The target, a DUF7041 domain-containing protein from an arachnid (possibly just one domain of it): MTGEEKVVPITTNPSINDDSCPAVARVSFKAPLFWRQNPTLYFAQIESQFAIAGITKDETKYHHVVAAIETDVIAQVSDIILNPPEELKYEALKERLIEQFADSETHRLKLLLQEL

The starting binder, a nanobody: QVQLVESGGGLVQAGGSLRLSCAASGSIGSFNIRGWYRQAPGKERELVAAIFNLGTTYYADSVKGRFTISRDNAKNTVYLQMNSLKPEDTAVYYCNFILYYRRGGYYLRDTYWGKGTPVTVSS

The two are predicted to dock like this:
């Protein structure tokens, strides 16, 4: 009779440094909606949430962000969504969203400051 | 027509350095993603490094801290500085440029590849 009993089954699988769904318990993750007013800060926040959730693969991050952007924002990144690069899908989408909306945020801030 | 021309490959001893260059002929504006792939014999091609329009860089884990990607936008050129080379870095290195643009109301992506420059790192 084996006197050794492993009470904790496969749930402690150490392969959690990969986004592929191992037999490790995973926290459910839903990305917050993209906020165009400060895209740099949005990505800083969501990358922290990815780290907490153990999400490390570029393509998994990409799908989470795509699901978190609204229809009018999708129109401005439709080239990447319809023809994603073979590699670095998340990084390409992130750079485009920052490029498209950071200038609008800067312009809006300039207009606000002029009103003061 | 855009053509990518690599240079700087060759034979080097382990621990040595090489600098690859890739220049785009033709003026079609700014490329969105520029990068380097490599393919060792019998292996699939893998992404090594990339640089984006805003200057963000990516490196494969196997080359982090040893390789540095950089660019010269005025020359439509990208560079790969490869330090502390190992025999496992032996491969054909390909540059890859990606351009997103609009034409006739459509969003398009063009992908350009160089012919490759061989790198051999001897032990």
């Amino acid at each position: 009779m084996t006197g050794e009993e492993k009470v904790v089954p496969i749930t402690t699988n150490p392969s959690i440094n990969d986004d592929s769904c191992p037999a490790v318990a995973r926290v459910s993750f839903k990305a917050p909606l993209f906020w165009r007013q400060n895209p740099t800060l949005y990505f800083a926040q969501i990358e922290s949430q990815f780290a907490i959730a153990g999400i490390t693969k570029d393509e998994t991050k990409y799908h989470h962000v795509v699901a978190a952007i609204e229809t009018d924002v999708i129109a401005q990144v439709s080239d990447i969504i319809l023809n994603p690069p073979e590699e670095l899908k998340y990084e390409a989408l992130k750079e485009r969203l920052i490029e498209q909306f950071a200038d609008s945020e800067t312009h809006r801030l300039k207009l606000l400051l002029q009103e003061l | 027509q855009v053509q990518l021309v690599e240079s700087g490959g060759g034979l080097v001893q382990a621990g040595g350095s090489l600098r690859l260059s890739c220049a785009a002929s033709g003026s079609i504006g700014s490329f969105n993603i520029r990068g380097w792939y490599r393919q060792a014999p019998g292996k699939e091609r893998e992404l090594v490094a990339a640089i984006f329009n805003l200057g963000t860089t990516y490196y494969a884990d196997s080359v982090k801290g040893r390789f540095t990607i950089s660019r010269d936008n005025a020359k439509n050129t990208v560079y790969l500085q490869m330090n502390s080379l190992k025999p496992e870095d032996t491969a054909v290195y390909y540059c890859n440029f990606i351009l997103y643009y609009r034409r006739g109301g459509y969003y398009l992506r063009d992908t350009y590849w160089g012919k490759g420059t061989p790198v051999t790192v001897s032990s």

The site ran from target Ser78 to Glu99, covering two helical stretches and the loop from Asn83 to Leu88 between them. Residues are numbered sequentially along each chain, without an antibody numbering scheme. Nothing here was measured in an experiment: both the structures and the effects on binding are computed predictions.

At the start, the binder's CDR2 loop lay along the second helix, with Phe52, Asn53 and Leu54 around target Glu95. In CDR3, Tyr100 and Tyr107 met the first helix near target Asp79, while Arg109 reached target Asn83 and Pro84. Binder Ile33, Tyr37, Leu47 and Tyr58 rested farther along the target loop. Each design was built from, and compared with, the current lead, initially this nanobody.

The first design combined L54Q+Y100F, and predicted affinity fell sharply. Binder Leu54 had nestled against target Glu95, Ile98 and Glu99, while Tyr100 had lain against target Asp79 and Ile80 and hydrogen-bonded to the Asn83 backbone. Glutamine made one side chain polar, and phenylalanine removed the other's hydroxyl. Either could have mattered, but the variant could not be placed reliably on the target.

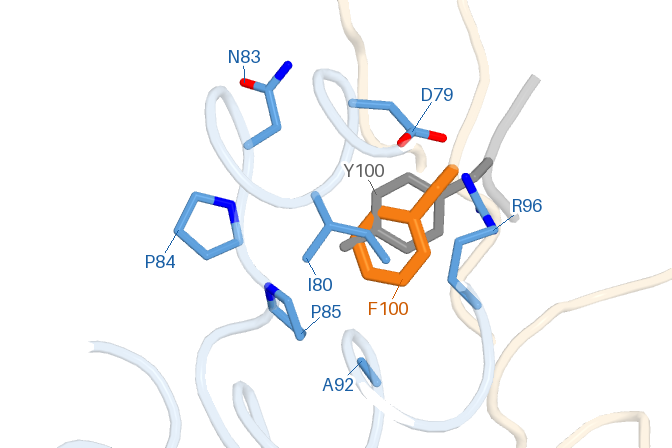
Y100F, with the variant laid onto the earlier pose, showing the old side chain in gray, the new one in orange, and target residues including Asp79, Ile80 and Asn83 in blue. Here and below, any dashes link polar atoms that lie close in one sampled model; the text goes by what most predictions agree on, which may be fewer bonds.

L54Y+Y100S, at the same two positions, was a poorer predicted binder than the starting nanobody. It put a bulky ring beside target Ile98 and took away the ring that had covered target Asp79 and Ile80. Lost packing is a plausible cause, although the modelled pose was again too uncertain to show new contacts.

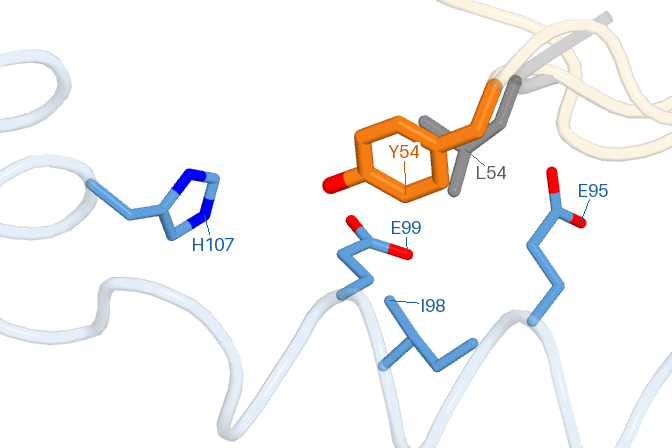
L54Y beside target Glu95, Ile98, Glu99 and His107.

The single CDR2 mutation F52L was predicted to improve binding. Phenylalanine had touched target Leu88, Glu91, Ala92 and Glu95, whereas leucine settled against just Glu91 and Glu95. The contacts alone do not explain the gain, though a smaller, more flexible hydrophobic side chain may fit more comfortably against the helix. This design became the current lead.

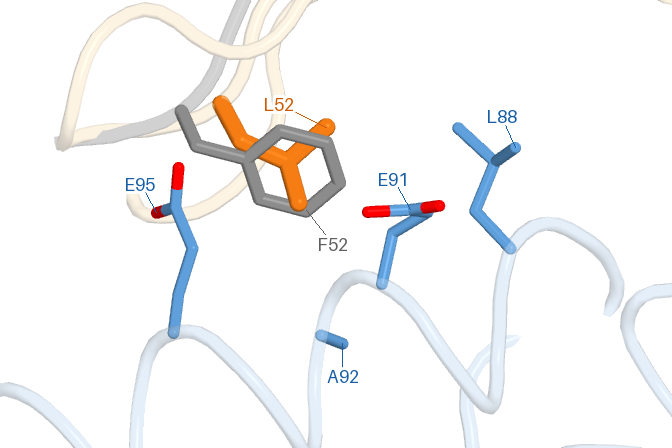
F52L with target Leu88, Glu91, Ala92 and Glu95.

With N53S+Y107P, predicted affinity rose again. Binder Ser53 kept the backbone hydrogen bond to target Glu95 but gave up asparagine's bond to Glu99. Pro107 sat against target Ser78 and Asp79, as tyrosine had, and added a backbone hydrogen bond to Asn83. Over in CDR1, binder Phe31 now engaged target Ile80, Glu95 and Arg96. Proline may have stiffened CDR3 in a useful shape, but the two mutations cannot be credited separately. Both were carried forward.

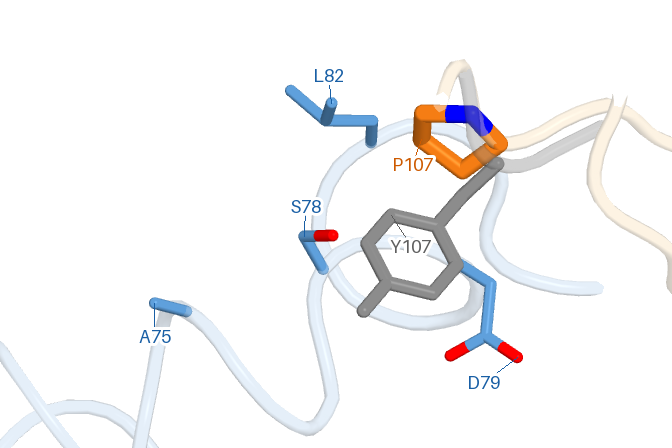
Y107P near target Ala75, Ser78, Asp79 and Leu82.

L108R left predicted affinity about where it was. Leucine at this CDR3 position had only grazed target Asn83, and arginine found no lasting partner, suggesting a peripheral role. The neighboring binder Pro107 lost its hydrogen bond to target Asn83 at no evident cost. The current lead was retained.

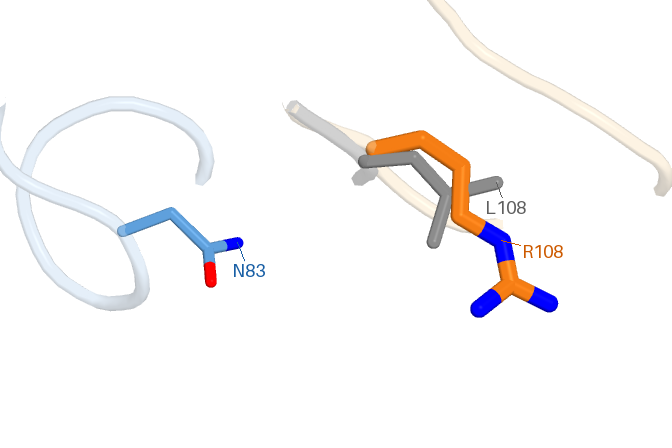
L108R next to target Asn83.

G55A also made no appreciable difference to predicted binding and was set aside. Both glycine and alanine bonded to target Glu95 through the binder's backbone, so the added methyl group seemed to be accommodated without contributing anything.

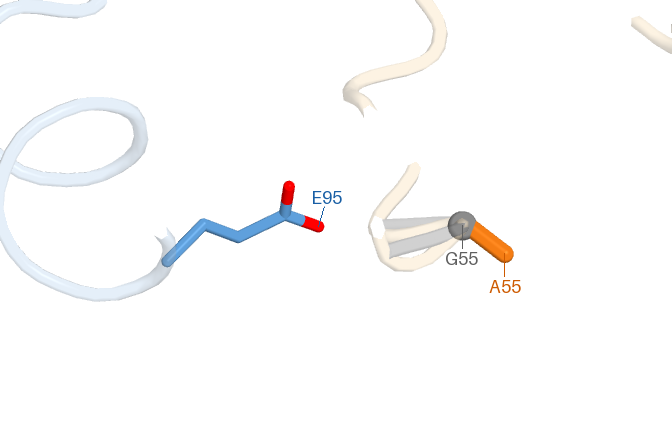
G55A alongside target Glu95.

L54Y+R109W was computed to be strongly unfavorable. Binder Tyr54 still met target Glu95 and Glu99 but missed Ile98. Trp109 lay against target Pro84 and Pro85 and bonded to the Asn83 backbone, but its uncharged ring could not replace arginine's salt bridge to Glu86. The binder also shifted, and its Phe31 left target Ile80, Glu95 and Arg96. Either bulky replacement might have disturbed the fit.

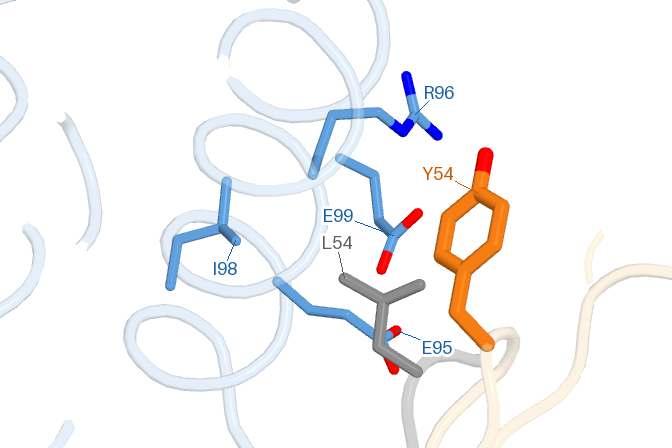
L54Y among target Glu95, Arg96, Ile98 and Glu99.

Predicted affinity decreased with P107F. Phenylalanine retained the contact with target Asp79 but lost proline's contact with Ser78 and its bond to Asn83. Binder Phe31 again came away, and new contacts from binder Tyr37 to target Glu87 and from binder Ser53 to target Glu95 evidently did not compensate. This single mutation suggests that compact, rigid proline suits the position better than an aromatic ring.

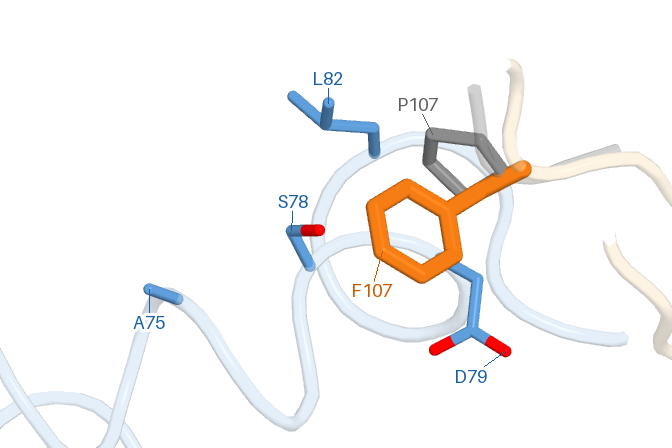
P107F with target Ala75, Ser78, Asp79 and Leu82.

S53H+Y100W was predicted to bind about as well as the current lead. Histidine preserved the backbone bond to target Glu95. Tryptophan stayed against target Asp79 and Ile80, reached Pro85, and bonded to the backbones of Asp79 and Asn83. Elsewhere, binder Tyr37 picked up target Glu87 while binder Phe31 lost its packing. The gains and losses may have cancelled, and neither mutation was kept.

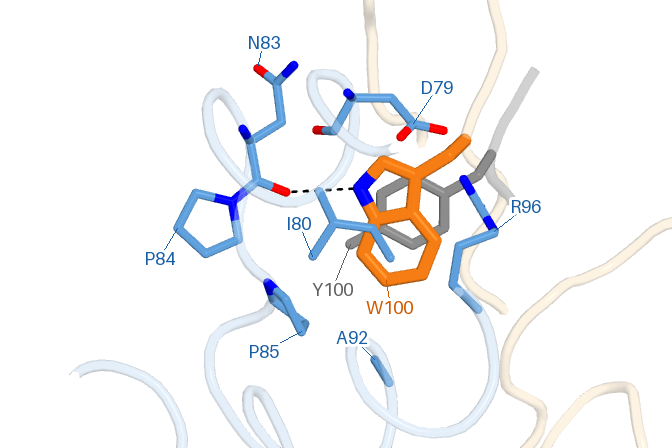
Y100W amid target residues including Asp79, Ile80, Asn83 and Pro85.

Y58L gave a much poorer predicted binder. Leucine kept tyrosine's contact with target Leu88 and even added Glu91, but binder Phe31 lost target Ile80, and binder Arg109 lost its salt bridge to target Glu86. The broad tyrosine side chain may help seat the whole nanobody in a way that a branched aliphatic one cannot.

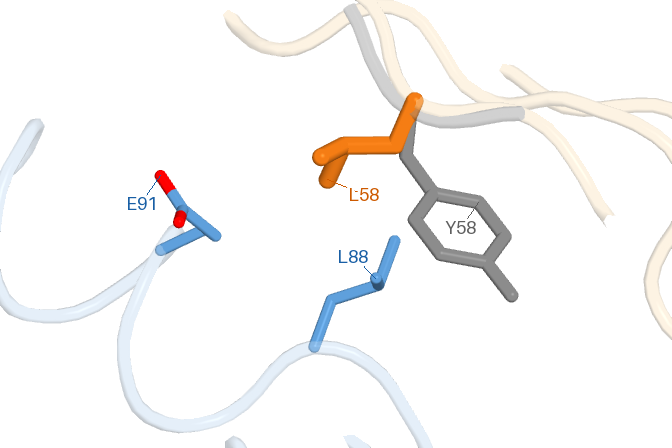
Y58L beside target Leu88 and Glu91.

Next came S30G+L108R, and predicted affinity increased. Binder Ser30 and Leu108 had only brushed target Glu99 and Asn83, respectively, and neither replacement held a stable contact. Binder Phe31 gained target Ala92, while binder Arg102 lost a hydrogen bond to target Ser78. Because L108R alone had been neutral, the benefit probably came from glycine or from the combination, perhaps through a more flexible CDR1 that let Phe31 settle in. Both mutations joined F52L, N53S and Y107P in the current lead.

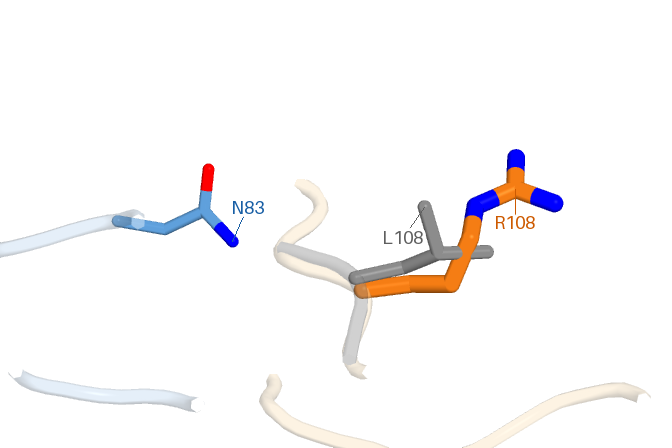
L108R and target Asn83.

Y100L+P107Q was predicted to impair binding severely. Together, binder Tyr100 and Pro107 had covered target Ser78, Asp79, Ile80 and Asn83. Leucine lacks tyrosine's ring and hydroxyl, and glutamine lacks proline's backbone constraint, so CDR3 may have lost both grip and shape. No dependable pose emerged to check that reading.

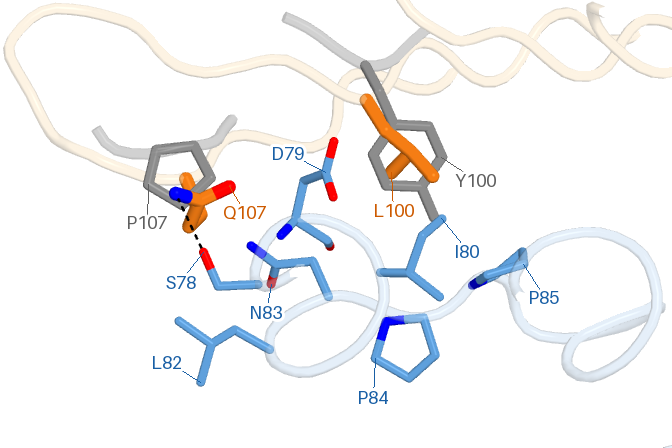
Y100L+P107Q with target residues including Ser78, Asp79, Ile80 and Asn83.

With F31E+A50V, predicted affinity fell steeply. Binder Phe31 had fitted among target Ile80, Ala92, Glu95 and Arg96, whereas glutamate made only a glancing contact with Arg96, despite their opposite charges. Binder Val50 pressed more closely on target Leu88 and binder Tyr58 gained target Glu91, but binder Leu54 lost target Ile98. Putting a charge in place of a well-packed ring is the likelier problem, though valine's effect was not separated out.

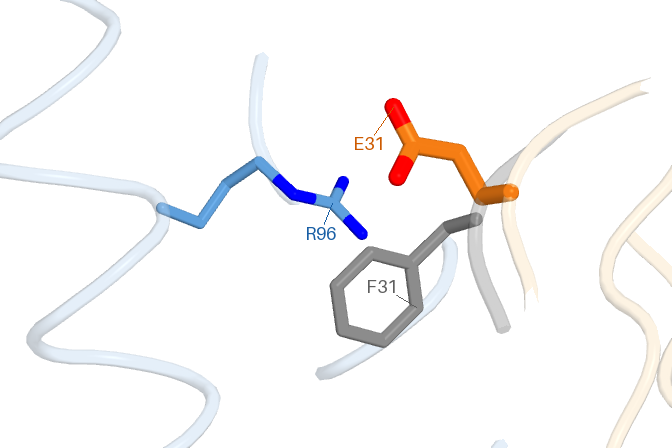
F31E near target Arg96, with the old binder laid onto the new pose.

L54N on its own was computed to be highly unfavorable. Asparagine held on to target Glu95 but no longer reached Ile98 or Glu99. Other contacts rearranged too: binder Leu52 moved from target Glu95 to Leu88, which binder Leu47 released. Since asparagine is close to leucine in size but polar, this position appears to need a hydrophobic surface against target Ile98 and the carbon portions of the glutamates.

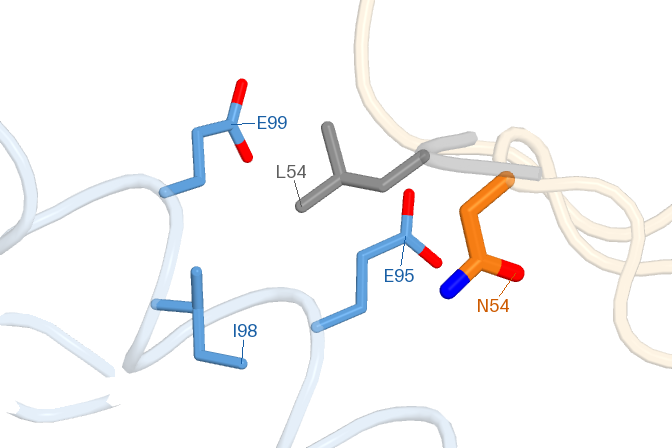
L54N with target Glu95, Ile98 and Glu99.

F31L+Y58I was a far poorer predicted binder than the current lead. Although still hydrophobic, binder Leu31 merely skimmed target Asp79, Ile80 and Arg96 in place of phenylalanine's close packing. Isoleucine at position 58 touched target Leu88 and Glu91, just as leucine had. Binder Leu54 also lost target Ile98, and binder Gly55 lost its bond to target Glu95. Hydrophobicity alone seemed insufficient to replace the two rings, though their separate costs are unknown.

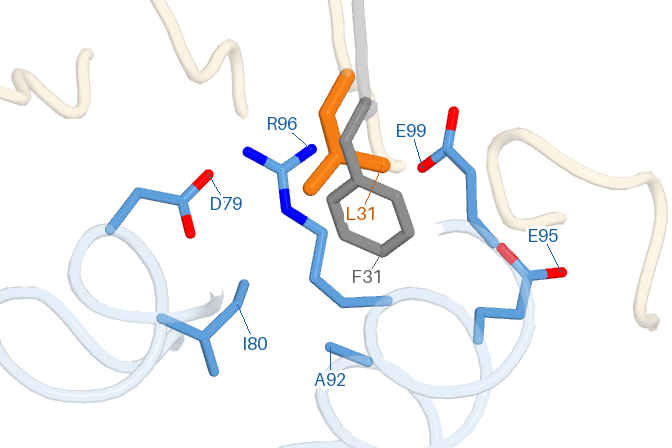
F31L among target residues including Ile80, Ala92, Glu95 and Arg96.

Predicted affinity was essentially unchanged by S53Y+G55N. Both binder positions kept their backbone hydrogen bonds to target Glu95, and tyrosine added a contact with Glu99. Such tolerance makes sense if these residues contribute mainly through their backbones. The current lead stayed in place.

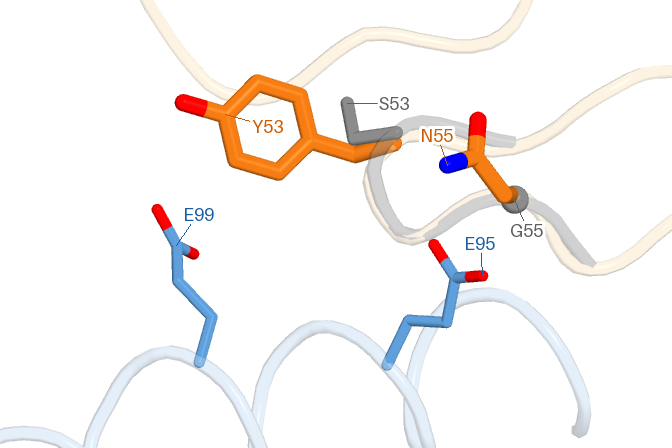
S53Y+G55N beside target Glu95 and Glu99.

Y100W+Y106R was computed to be roughly neutral and was not adopted. Tryptophan preserved tyrosine's contacts with target Asp79 and Ile80 and the hydrogen bond to the Asn83 backbone, while trading packing against Asn83 for Pro85. Its ring and NH donor plausibly did the same job as tyrosine's ring and hydroxyl. Binder position 106 had no persistent target contact before or after.

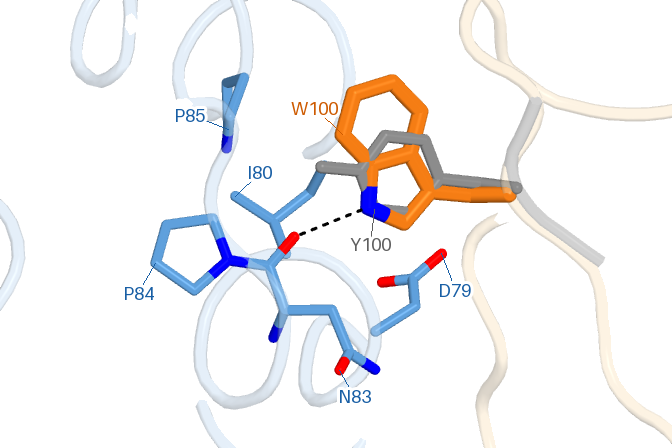
Y100W with target Asp79, Ile80, Asn83, Pro84 and Pro85.

S53H+Y100W, now tried on the lead carrying S30G+L108R, again left predicted binding much the same. Histidine added a hydrogen bond to target Glu99, and tryptophan reached target Pro85 while keeping the bond to Asn83. Meanwhile, binder Ile33 and Thr56 lost their packing against target Pro85 and Glu95, respectively. The exchange brought no apparent benefit, so the current lead stood.

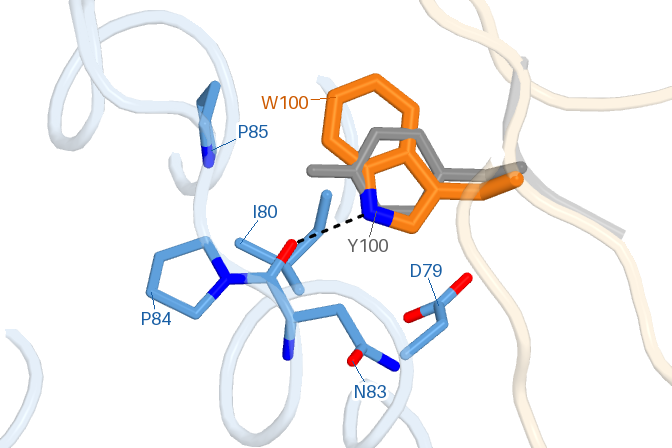
Y100W near target Asp79, Ile80 and the stretch from Asn83 to Pro85.

The best design overall carried S30G+F52L+N53S+Y107P+L108R. It was a far better predicted binder than the starting nanobody, and its interface was modelled with confidence.

Its sequence: QVQLVESGGGLVQAGGSLRLSCAASGSIGGFNIRGWYRQAPGKERELVAAILSLGTTYYADSVKGRFTISRDNAKNTVYLQMNSLKPEDTAVYYCNFILYYRRGGYPRRDTYWGKGTPVTVSS

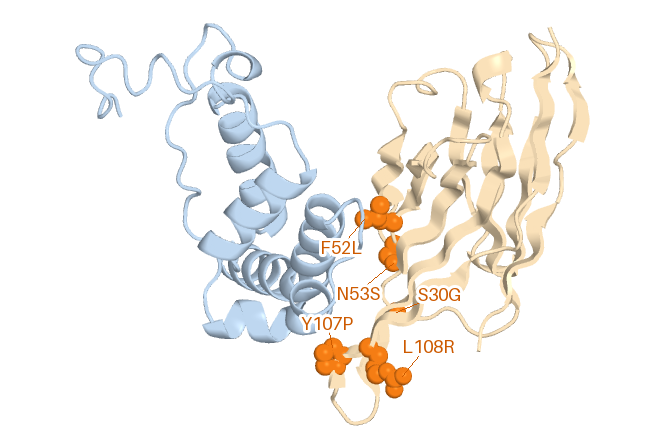
The whole final complex, with the target in pale blue, the binder in pale orange, and side chains that differ from the start as orange spheres.

Along this target's second helix, the predictions favor a CDR2 whose backbone, from positions 53 to 56, hydrogen-bonds to target Glu95. They prefer leucine to phenylalanine at binder position 52, and a leucine at 54 that reaches target Ile98. Between the helices, they favor binder Phe31 against target Ile80, Ala92, Glu95 and Arg96, possibly helped by glycine at position 30, although Phe31 was only ever replaced alongside another mutation.

At the first helix, the preferred pattern is proline at binder position 107 and an aromatic hydrogen-bond donor, tyrosine or tryptophan, at 100 to meet the backbone of target Asn83. On the target loop, the predictions favor binder Tyr58 against target Leu88, with binder Ile33, Leu47 and Arg109 supplying the surrounding contacts. Binder positions 53, 55, 106 and 108 appear more forgiving.

The clearest changes to avoid, as computed, are a polar residue like asparagine at binder position 54, an aliphatic one at 58 and phenylalanine at 107. Paired mutations also caution against tyrosine at 54, tryptophan at 109, losing the ring at 31, and losing the ring or donor at 100.